Side-chain requirements for a minibinder against Mycoplasmopsis NusB

The site considered here on the transcription antitermination factor NusB from Mycoplasmopsis poses a problem of mixed chemistry. Its largely helical surface sets aliphatic and aromatic side chains among polar and charged ones, so a partner must cover nonpolar groups while leaving their neighbours access to water or to other hydrogen bonds.

The target sequence is: MEAIKKHKSMRTQRVEIINEIYRTELLEEHFDYQQIIIDNIELTSLQISRLNEIQQRYEFIKKIYGKLINKDWTWDRISPLIRAILINAANEFWSVEPKIVINEAIEITKMFFGSPELDEIETIDNRLYRFVNALLQNFYKTLLHLEMSTK

The starting binder, of 88 residues, is: MSKLSEEDRDEVFEVLSMYMKRLLAADVKSKDDQKILSLLEAIASQNNPTFLDQAEEIVREELKNPNLSDFDRKSYELMLKVIKVKQQ

Predicted starting complex, target first:
């Protein structure tokens, strides 16, 4: 008898990781990889690896975003859910094709906040995916610059 | 540096996980779901004490409604925990 296997799409795996980051940002806590894996036994090995990477890179990622956001904005003024999407996506650039990273982050943002195409009207919220797109493009350019500068 | 109990953190995780599952199921967002997310994000996005006091009053009034779904009730209870964190 074959055991029931957990079949998680990559989209679902991303959203579950984003949810752990969201809880951290929402509650103003420190990201605690070890507690997360204890509390959620249904995480895949890939998700566990990503959560470990996110903990190691958490402060570095937030520092880069802080530099990319202009003088009239601060990282802490961005919606905690948007921050969670951004942190997960930033970490993925180390191991996933950047077009895939950005497209997935945009689609996930639309799932939460909508889009003008689906809502048939433009709102501040349903344009948030454009902000995510622009910021991730700049984040990736920054990573490429840092990699070239370390030579 | 507020500290939520382990039980409170588990309840927060449970509510957020349920919300994510509803979103992944591609359910049509109800007007109530949109209202709940907007209020949670508004609470989470700022530290103004007057706003947080007003938000707490709104949330506690909503919790008096006996017809709230289990998800809506837990969502409002999560908002009270977030407000508590921000007020410490």
């Amino acid at each position: 008898m074959e055991a029931i296997k957990k079949h998680k799409s990559m989209r679902t795996q991303r959203v579950e990781i984003i949810n752990e980051i969201y809880r951290t940002e929402l509650l103003e806590e420190h990201f605690d990889y070890q507690q997360i894996i204890i509390d959620n036994i249904e995480l895949t090995s890939l998700q566990i690896s990503r959560l470990n990477e996110i903990q190691q890179r958490y402060e570095f990622i937030k520092k880069i975003y802080g530099k990319l956001i202009n003088k009239d904005w601060t990282w802490d003024r961005i919606s905690p859910l948007i921050r969670a999407i951004l942190i997960n996506a930033a970490n993925e650039f180390w191991s996933v094709e950047p077009k895939i990273v950005i497209n997935e982050a945009i689609e996930i943002t639309k799932m939460f906040f909508g889009s003008p195409e689906l809502d048939e009207i433009e709102t501040i919220d349903n344009r948030l995916y454009r902000f995510v797109n622009a910021l991730l493009q700049n984040f990736y350019k920054t990573l490429l610059h840092l990699e070239m500068s370390t030579k | 540096m507020s500290k939520l109990s382990e039980e409170d953190r588990d309840e927060v995780f449970e509510v957020l996980s349920m919300y994510m599952k509803r979103l992944l199921a591609a359910d049509v967002k109800s007007k109530d779901d949109q209202k709940i997310l907007s209020l949670l994000e508004a609470i989470a996005s700022q530290n103004n004490p007057t706003f947080l006091d007003q938000a707490e009053e709104i949330v506690r009034e909503e919790l008096k409604n006996p017809n709230l779904s289990d998800f809506d009730r837990k969502s409002y209870e999560l908002m009270l925990k977030v407000i508590k964190v921000k007020q410490q």

All structures here are modelled, and every effect on binding is a prediction drawn from them, not a measurement. Initially, the binder's helix 1 lies against target residues including Tyr22, Arg23, Leu27 and Phe112, helix 2 reaches the target's Ser79 to Leu81, and helix 4 meets its Leu26 to Glu28. Each trial mutates the working design, meaning the best so far, and its mutations are carried forward only if the ranking improves.

Trial 1. L23F, L24R and K29W give a poorer predicted binder than the starting design. In helix 1, the binder's Leu23 originally rests on target Phe112 and its Leu24 on target Thr12, Val15 and Met111, while its loop residue Lys29 grazes Met111. The variant cannot be placed reliably. Arginine may suit this mostly nonpolar patch badly, although its effect is not isolated.

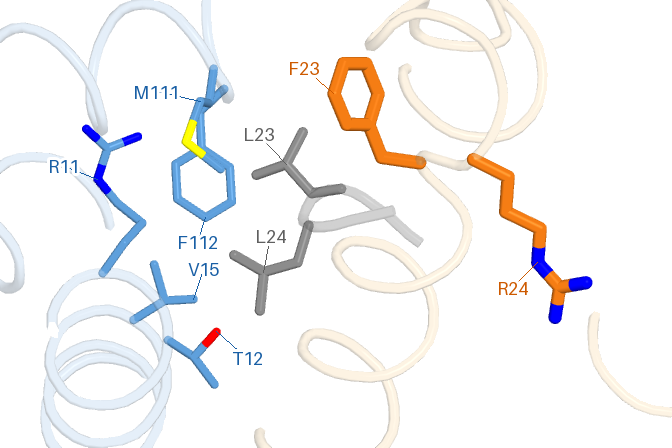
L24R and L23F, overlaid on the earlier pose near target Val15, Met111 and Phe112, with old side chains gray, new ones orange and target residues blue. Throughout, dashed lines are the polar contacts of just the one model drawn; only those that persist from model to model count as bonds in the text.

Trial 2. With F13L and L23E, the variant scores far below the working design. No dependable pose emerges. Both mutations alter helix 1, removing the ring that lies against target Glu20 and Arg23 and putting a carboxylate where leucine covers target Phe112. Lost packing and the cost of burying charge are both plausible causes.

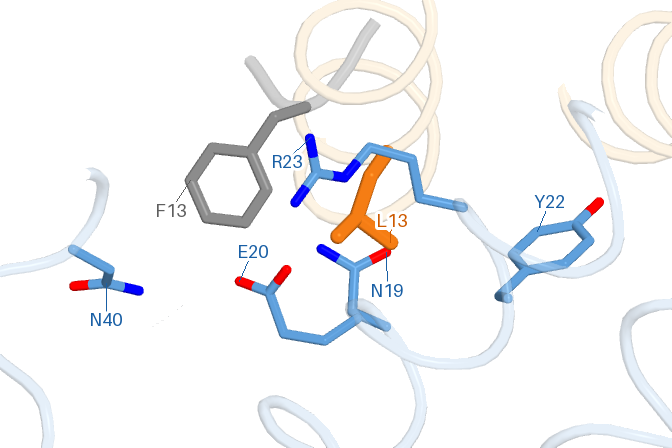
F13L, overlaid on the earlier pose beside target Glu20, Tyr22 and Arg23.

Trial 3. The combination of L4H, L24P and A44S ranks far worse. It changes a loop contact with target Leu27, a helix 1 contact around target Val15 and a helix 2 contact with target Pro80, leaving the binder's placement uncertain. Proline, which lacks a backbone amide hydrogen, may disrupt helix 1, while the other mutations add polarity at nonpolar contacts.

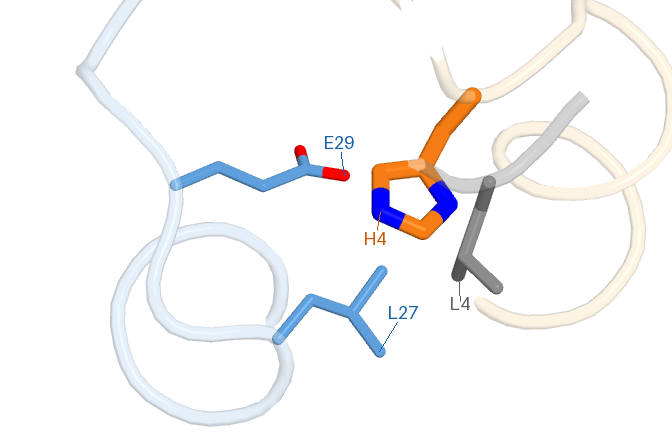
L4H, superimposed on the earlier pose near target Leu27 and Glu29.

Trial 4. E41F with V85K is predicted to be very harmful. The binder's Glu41, in helix 2, hydrogen-bonds to target Tyr22 and Ser79, and its Val85, in helix 4, leans on target Leu27 and Glu28. The new contacts are unresolved, but phenylalanine cannot replace those hydrogen bonds, which may explain part of the decline.

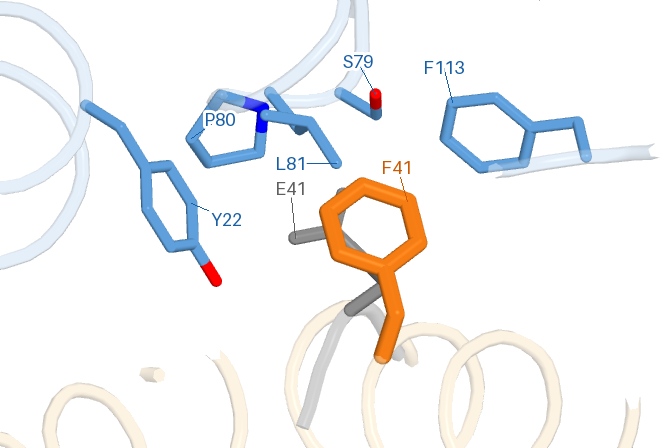
E41F beside target Tyr22, Ser79 and Leu81.

Trial 5. E6Q and D32Q yield a far better predicted binder, which becomes the working design. Neither position, in helices 1 and 2 respectively, holds a steady target contact before or after, so contacts do not explain the gain. Removing two negative charges might improve long-range electrostatics or the binder's own fold.

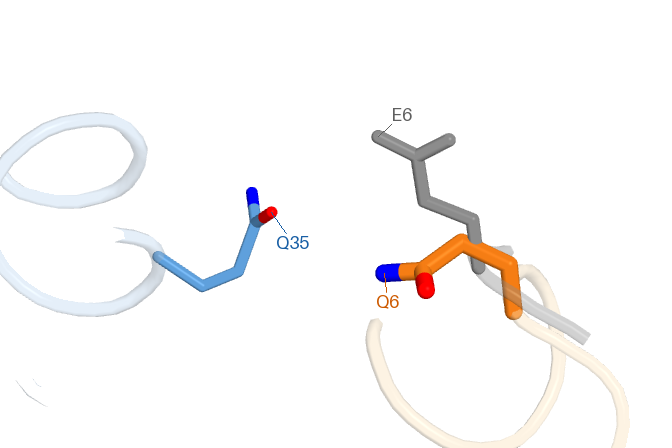
E6Q with target Gln35.

Trial 6. A variant carrying R9Y, L23F and V85L is inferior by the score. The binder's Tyr9 lies against target Leu27 and Glu29 but gives up arginine's salt bridge to the latter. Its Phe23 adds target Met111 to the Phe112 contact, while its Leu85 retains only target Leu27. Binder Lys29 also loses a hydrogen bond to the target's Phe112 backbone, and binder Lys86 a salt bridge to target Glu28. The added packing apparently fails to repay these polar losses.

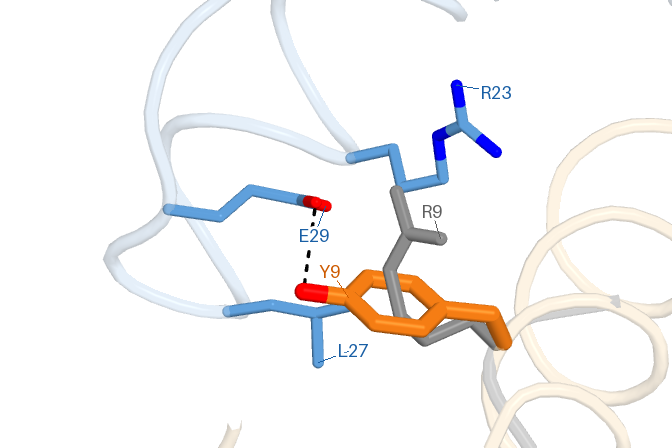
R9Y with target Arg23, Leu27 and Glu29.

Trial 7. L37K and E41K together rank far worse. In helix 2, the binder's Leu37 normally covers target Leu81 and Phe112, one turn from the hydrogen-bonding glutamate. The variant has no reliable pose, perhaps because one lysine brings charge to a hydrophobic patch and the other replaces a hydrogen-bond acceptor with a donor.

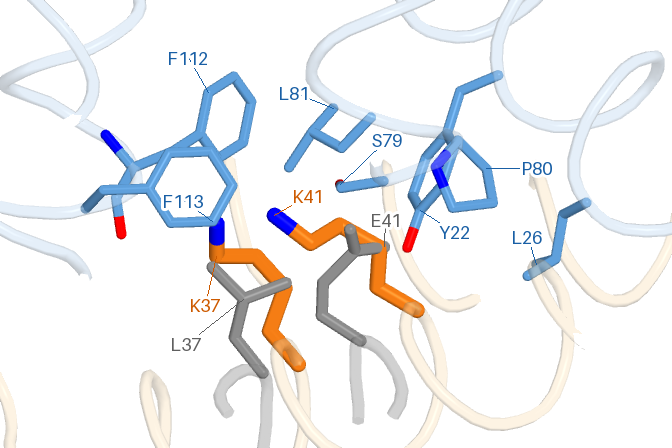
E41K and L37K, overlaid on the earlier pose near target Tyr22, Ser79, Leu81 and Phe112.

Trial 8. Pairing L16N with L24M produces a poorer predicted binder. In helix 1, Asn16 keeps target Tyr22 but loses leucine's contacts with target Arg23 and Leu26, and Met24 no longer reaches target Thr12. The hydrogen bond from binder Lys29 also disappears. A short polar amide probably covers this surface less well than leucine.

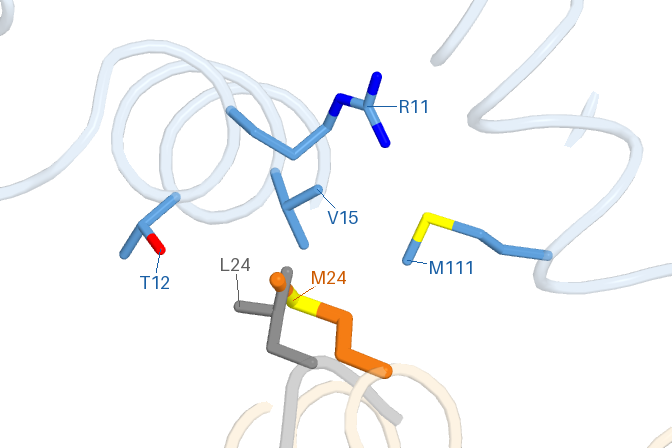
L24M among target Thr12, Val15 and Met111.

Trial 9. L4K with L37Y scores far below the working design. The binder's Lys4 loses the loop's hold on target Leu27, whereas its Tyr37 still meets target Leu81 and Phe112. Other binder residues lose contact with target Leu26, Met111 and Phe113, suggesting that the freed loop or the bulkier ring disturbs the wider fit.

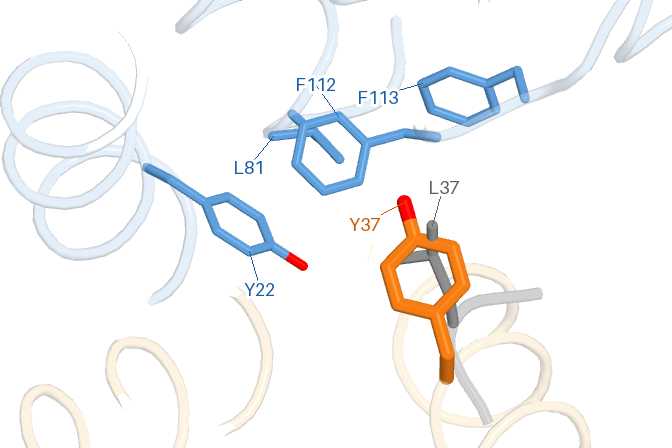
L37Y beside target Leu81, Phe112 and Phe113.

Trial 10. K3Y and L24V are jointly predicted to be very harmful. The binder's loop residue Lys3 forms a salt bridge with target Glu28, whereas tyrosine finds no lasting partner. Its Val24 retains target Met111 but loses Thr12 and Val15. Either loss could matter, as could valine's low helix propensity.

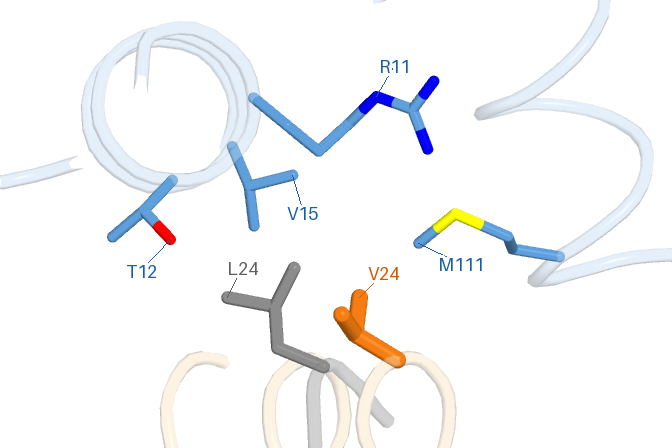
L24V with target Thr12, Val15 and Met111.

Trial 11. After M20D and S38R, the design is far inferior by the score. The binder's Met20, in helix 1, sits among target Val15, Asn19, Tyr22 and Phe112, while its Ser38, in helix 2, only brushes target Asp125. Burying aspartate in methionine's place seems the likelier fault, though no trustworthy pose is available to support this.

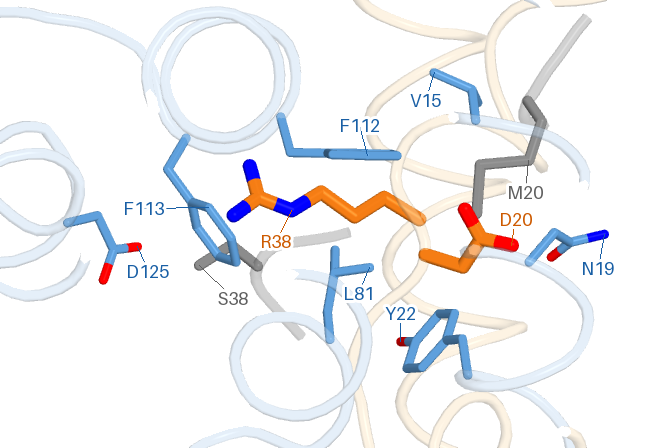
M20D and S38R, superimposed on the earlier pose near target Val15, Tyr22, Phe112 and Asp125.

Trial 12. The charge-preserving pair K3R and E41D ranks worse. The binder's Arg3 maintains the salt bridge to target Glu28. Its Asp41 still bonds to target Ser79 but loses the hydrogen bond to target Tyr22 and the packing against Tyr22, Leu81 and Phe113. Glutamate's additional methylene thus appears to supply necessary reach.

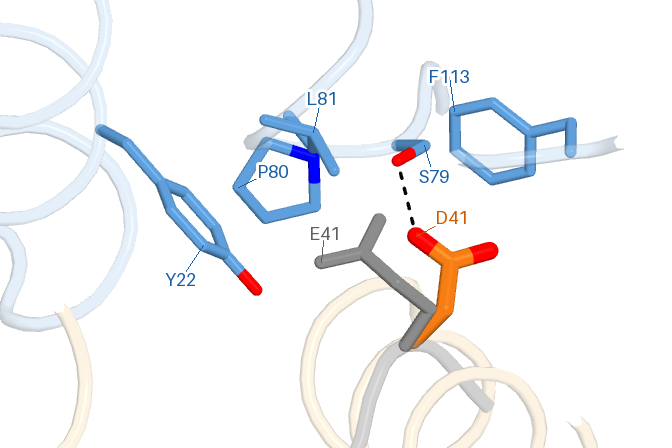
E41D with target Tyr22, Ser79, Leu81 and Phe113.

Trial 13. L4V, F13Y and V85K make a far poorer predicted binder. The binder's Leu4 and Val85 both touch target Leu27 beforehand, and its Phe13 lies along target Glu20 and Arg23. With the variant's position undetermined, reduced nonpolar cover of that leucine cannot be distinguished from a cost of the added hydroxyl.

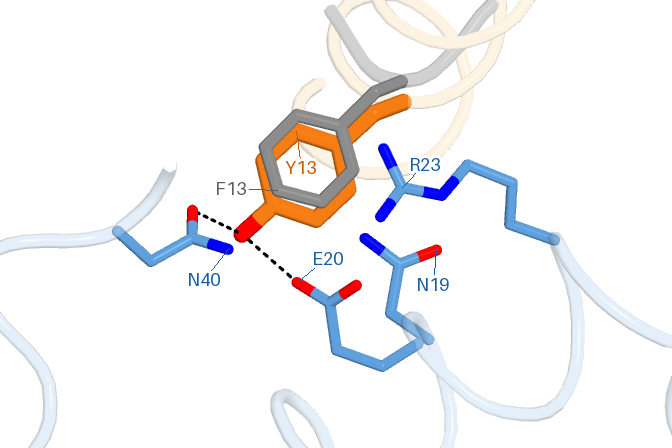
F13Y near target Asn19, Glu20 and Arg23.

Trial 14. S2K, L4I and V85H together score far below the working design. In the binder's opening loop, Lys2 forfeits serine's hydrogen bond to target Glu29, while Ile4 stays on target Leu27. Its His85 loses steady contact altogether. Binder Phe13 gains target Asn19, but binder Leu16 leaves target Leu26, so this edge of the interface seems to loosen.

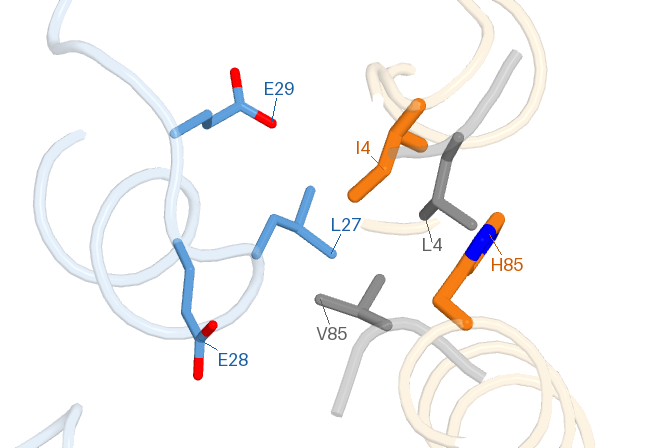
V85H and L4I with target Leu27, Glu28 and Glu29.

Trial 15. A variant carrying L24A, D33A and Q46K is far superior by the score and becomes the working design. The binder's Ala24 touches only target Val15, and its positions 33 (helix 2) and 46 (a loop) have no steady contact in either form. The pose shifts: binder Arg9 exchanges its salt bridge with target Glu29 for packing and a backbone hydrogen bond at target Leu27, which binder Leu4 and Val12 release. Binder Asp10 gains a salt bridge to target Arg23. Alanine, small and more helix-favouring than valine, may permit this reseating, but no mutation is isolated.

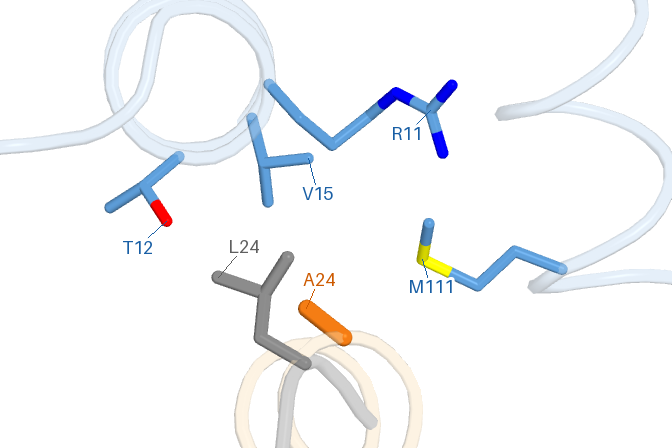
L24A beside target Thr12, Val15 and Met111.

Trial 16. K29P with S45T is predicted to be helpful, and both are carried forward. The binder's loop residue 29 trades packing against target Leu118 for a glancing contact with target Met111. In helix 2, its Thr45 settles on target Pro80, which serine only skims. The extra methyl group, a stiffer loop or both may account for the gain.

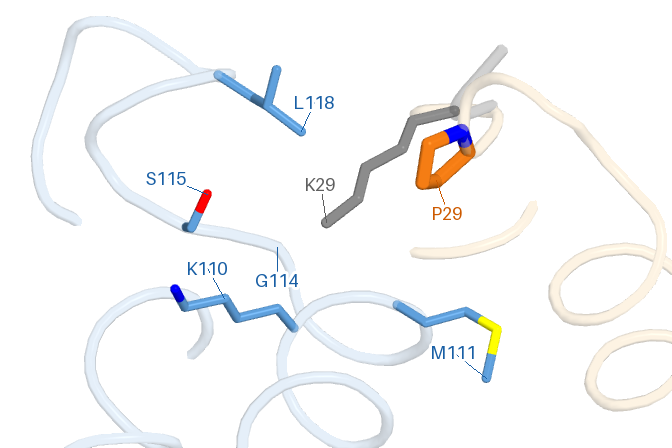
K29P near target Met111, Gly114 and Leu118.

Trial 17. D10Y, V12F and S17Q, all in helix 1, rank worse. The binder's Tyr10 meets target Leu27 and hydrogen-bonds to target Glu29, but sacrifices the salt bridge to target Arg23. Its Phe12 loses valine's marginal contact with target Leu26, and its Gln17 loses serine's hydrogen bond to target Asn19. Binder Arg9, Leu16 and Leu37 also shed interactions, suggesting that the larger side chains unsettle the fit.

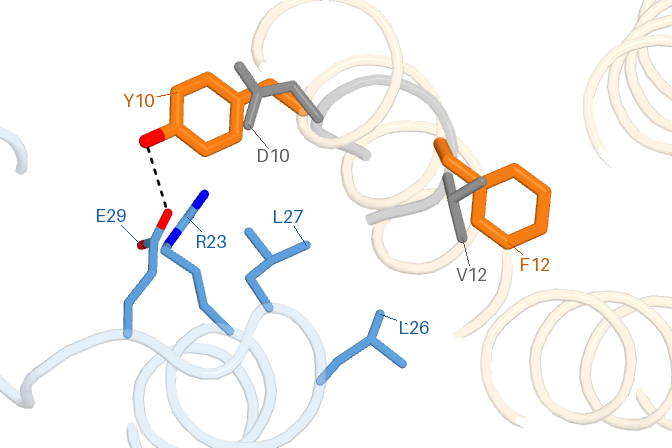
D10Y and V12F with target Arg23, Leu26, Leu27 and Glu29.

The best design overall is that of trial 16, which carries E6Q, L24A, K29P, D32Q, D33A, S45T and Q46K. It ranks far better than the starting design, and its interface is predicted with confidence.

Its sequence is: MSKLSQEDRDEVFEVLSMYMKRLAAADVPSKQAQKILSLLEAIATKNNPTFLDQAEEIVREELKNPNLSDFDRKSYELMLKVIKVKQQ

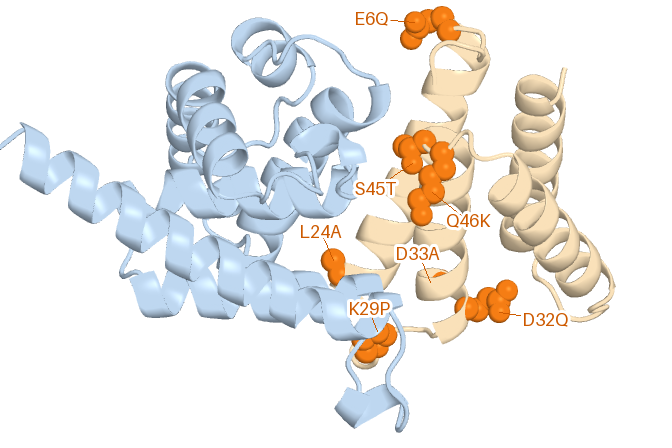
The final complex, with the target pale blue, the binder pale orange and side chains that differ from the start as orange spheres.

Against this target, the predictions favour a nonpolar core on binder helices 1 and 2. The binder's aromatic Phe13 and aliphatic Leu16 cover target Tyr22 and Leu26, while its Met20, Leu23 and Leu37 gather around target Phe112. Beside this core they favour alanine at binder position 24, proline at 29 and threonine at 45, along with fewer acidic residues away from the interface, although all these preferences rest on combined mutations.

The favoured polar side chains are matched in reach to their partners: binder Glu41 to target Tyr22 and Ser79, Ser17 to target Asn19, Asp10 to target Arg23, and Arg9 to the target's Leu27 backbone. The binder's Lys31, Gln34 and Ser38 add links to target Asp119, the Met111 backbone and Asp125, respectively. The predictions argue against charge at binder positions 20, 23 and 37, proline within helix 1, shortening or replacing the glutamate at 41, and trading salt bridges or hydrogen bonds for aromatic bulk.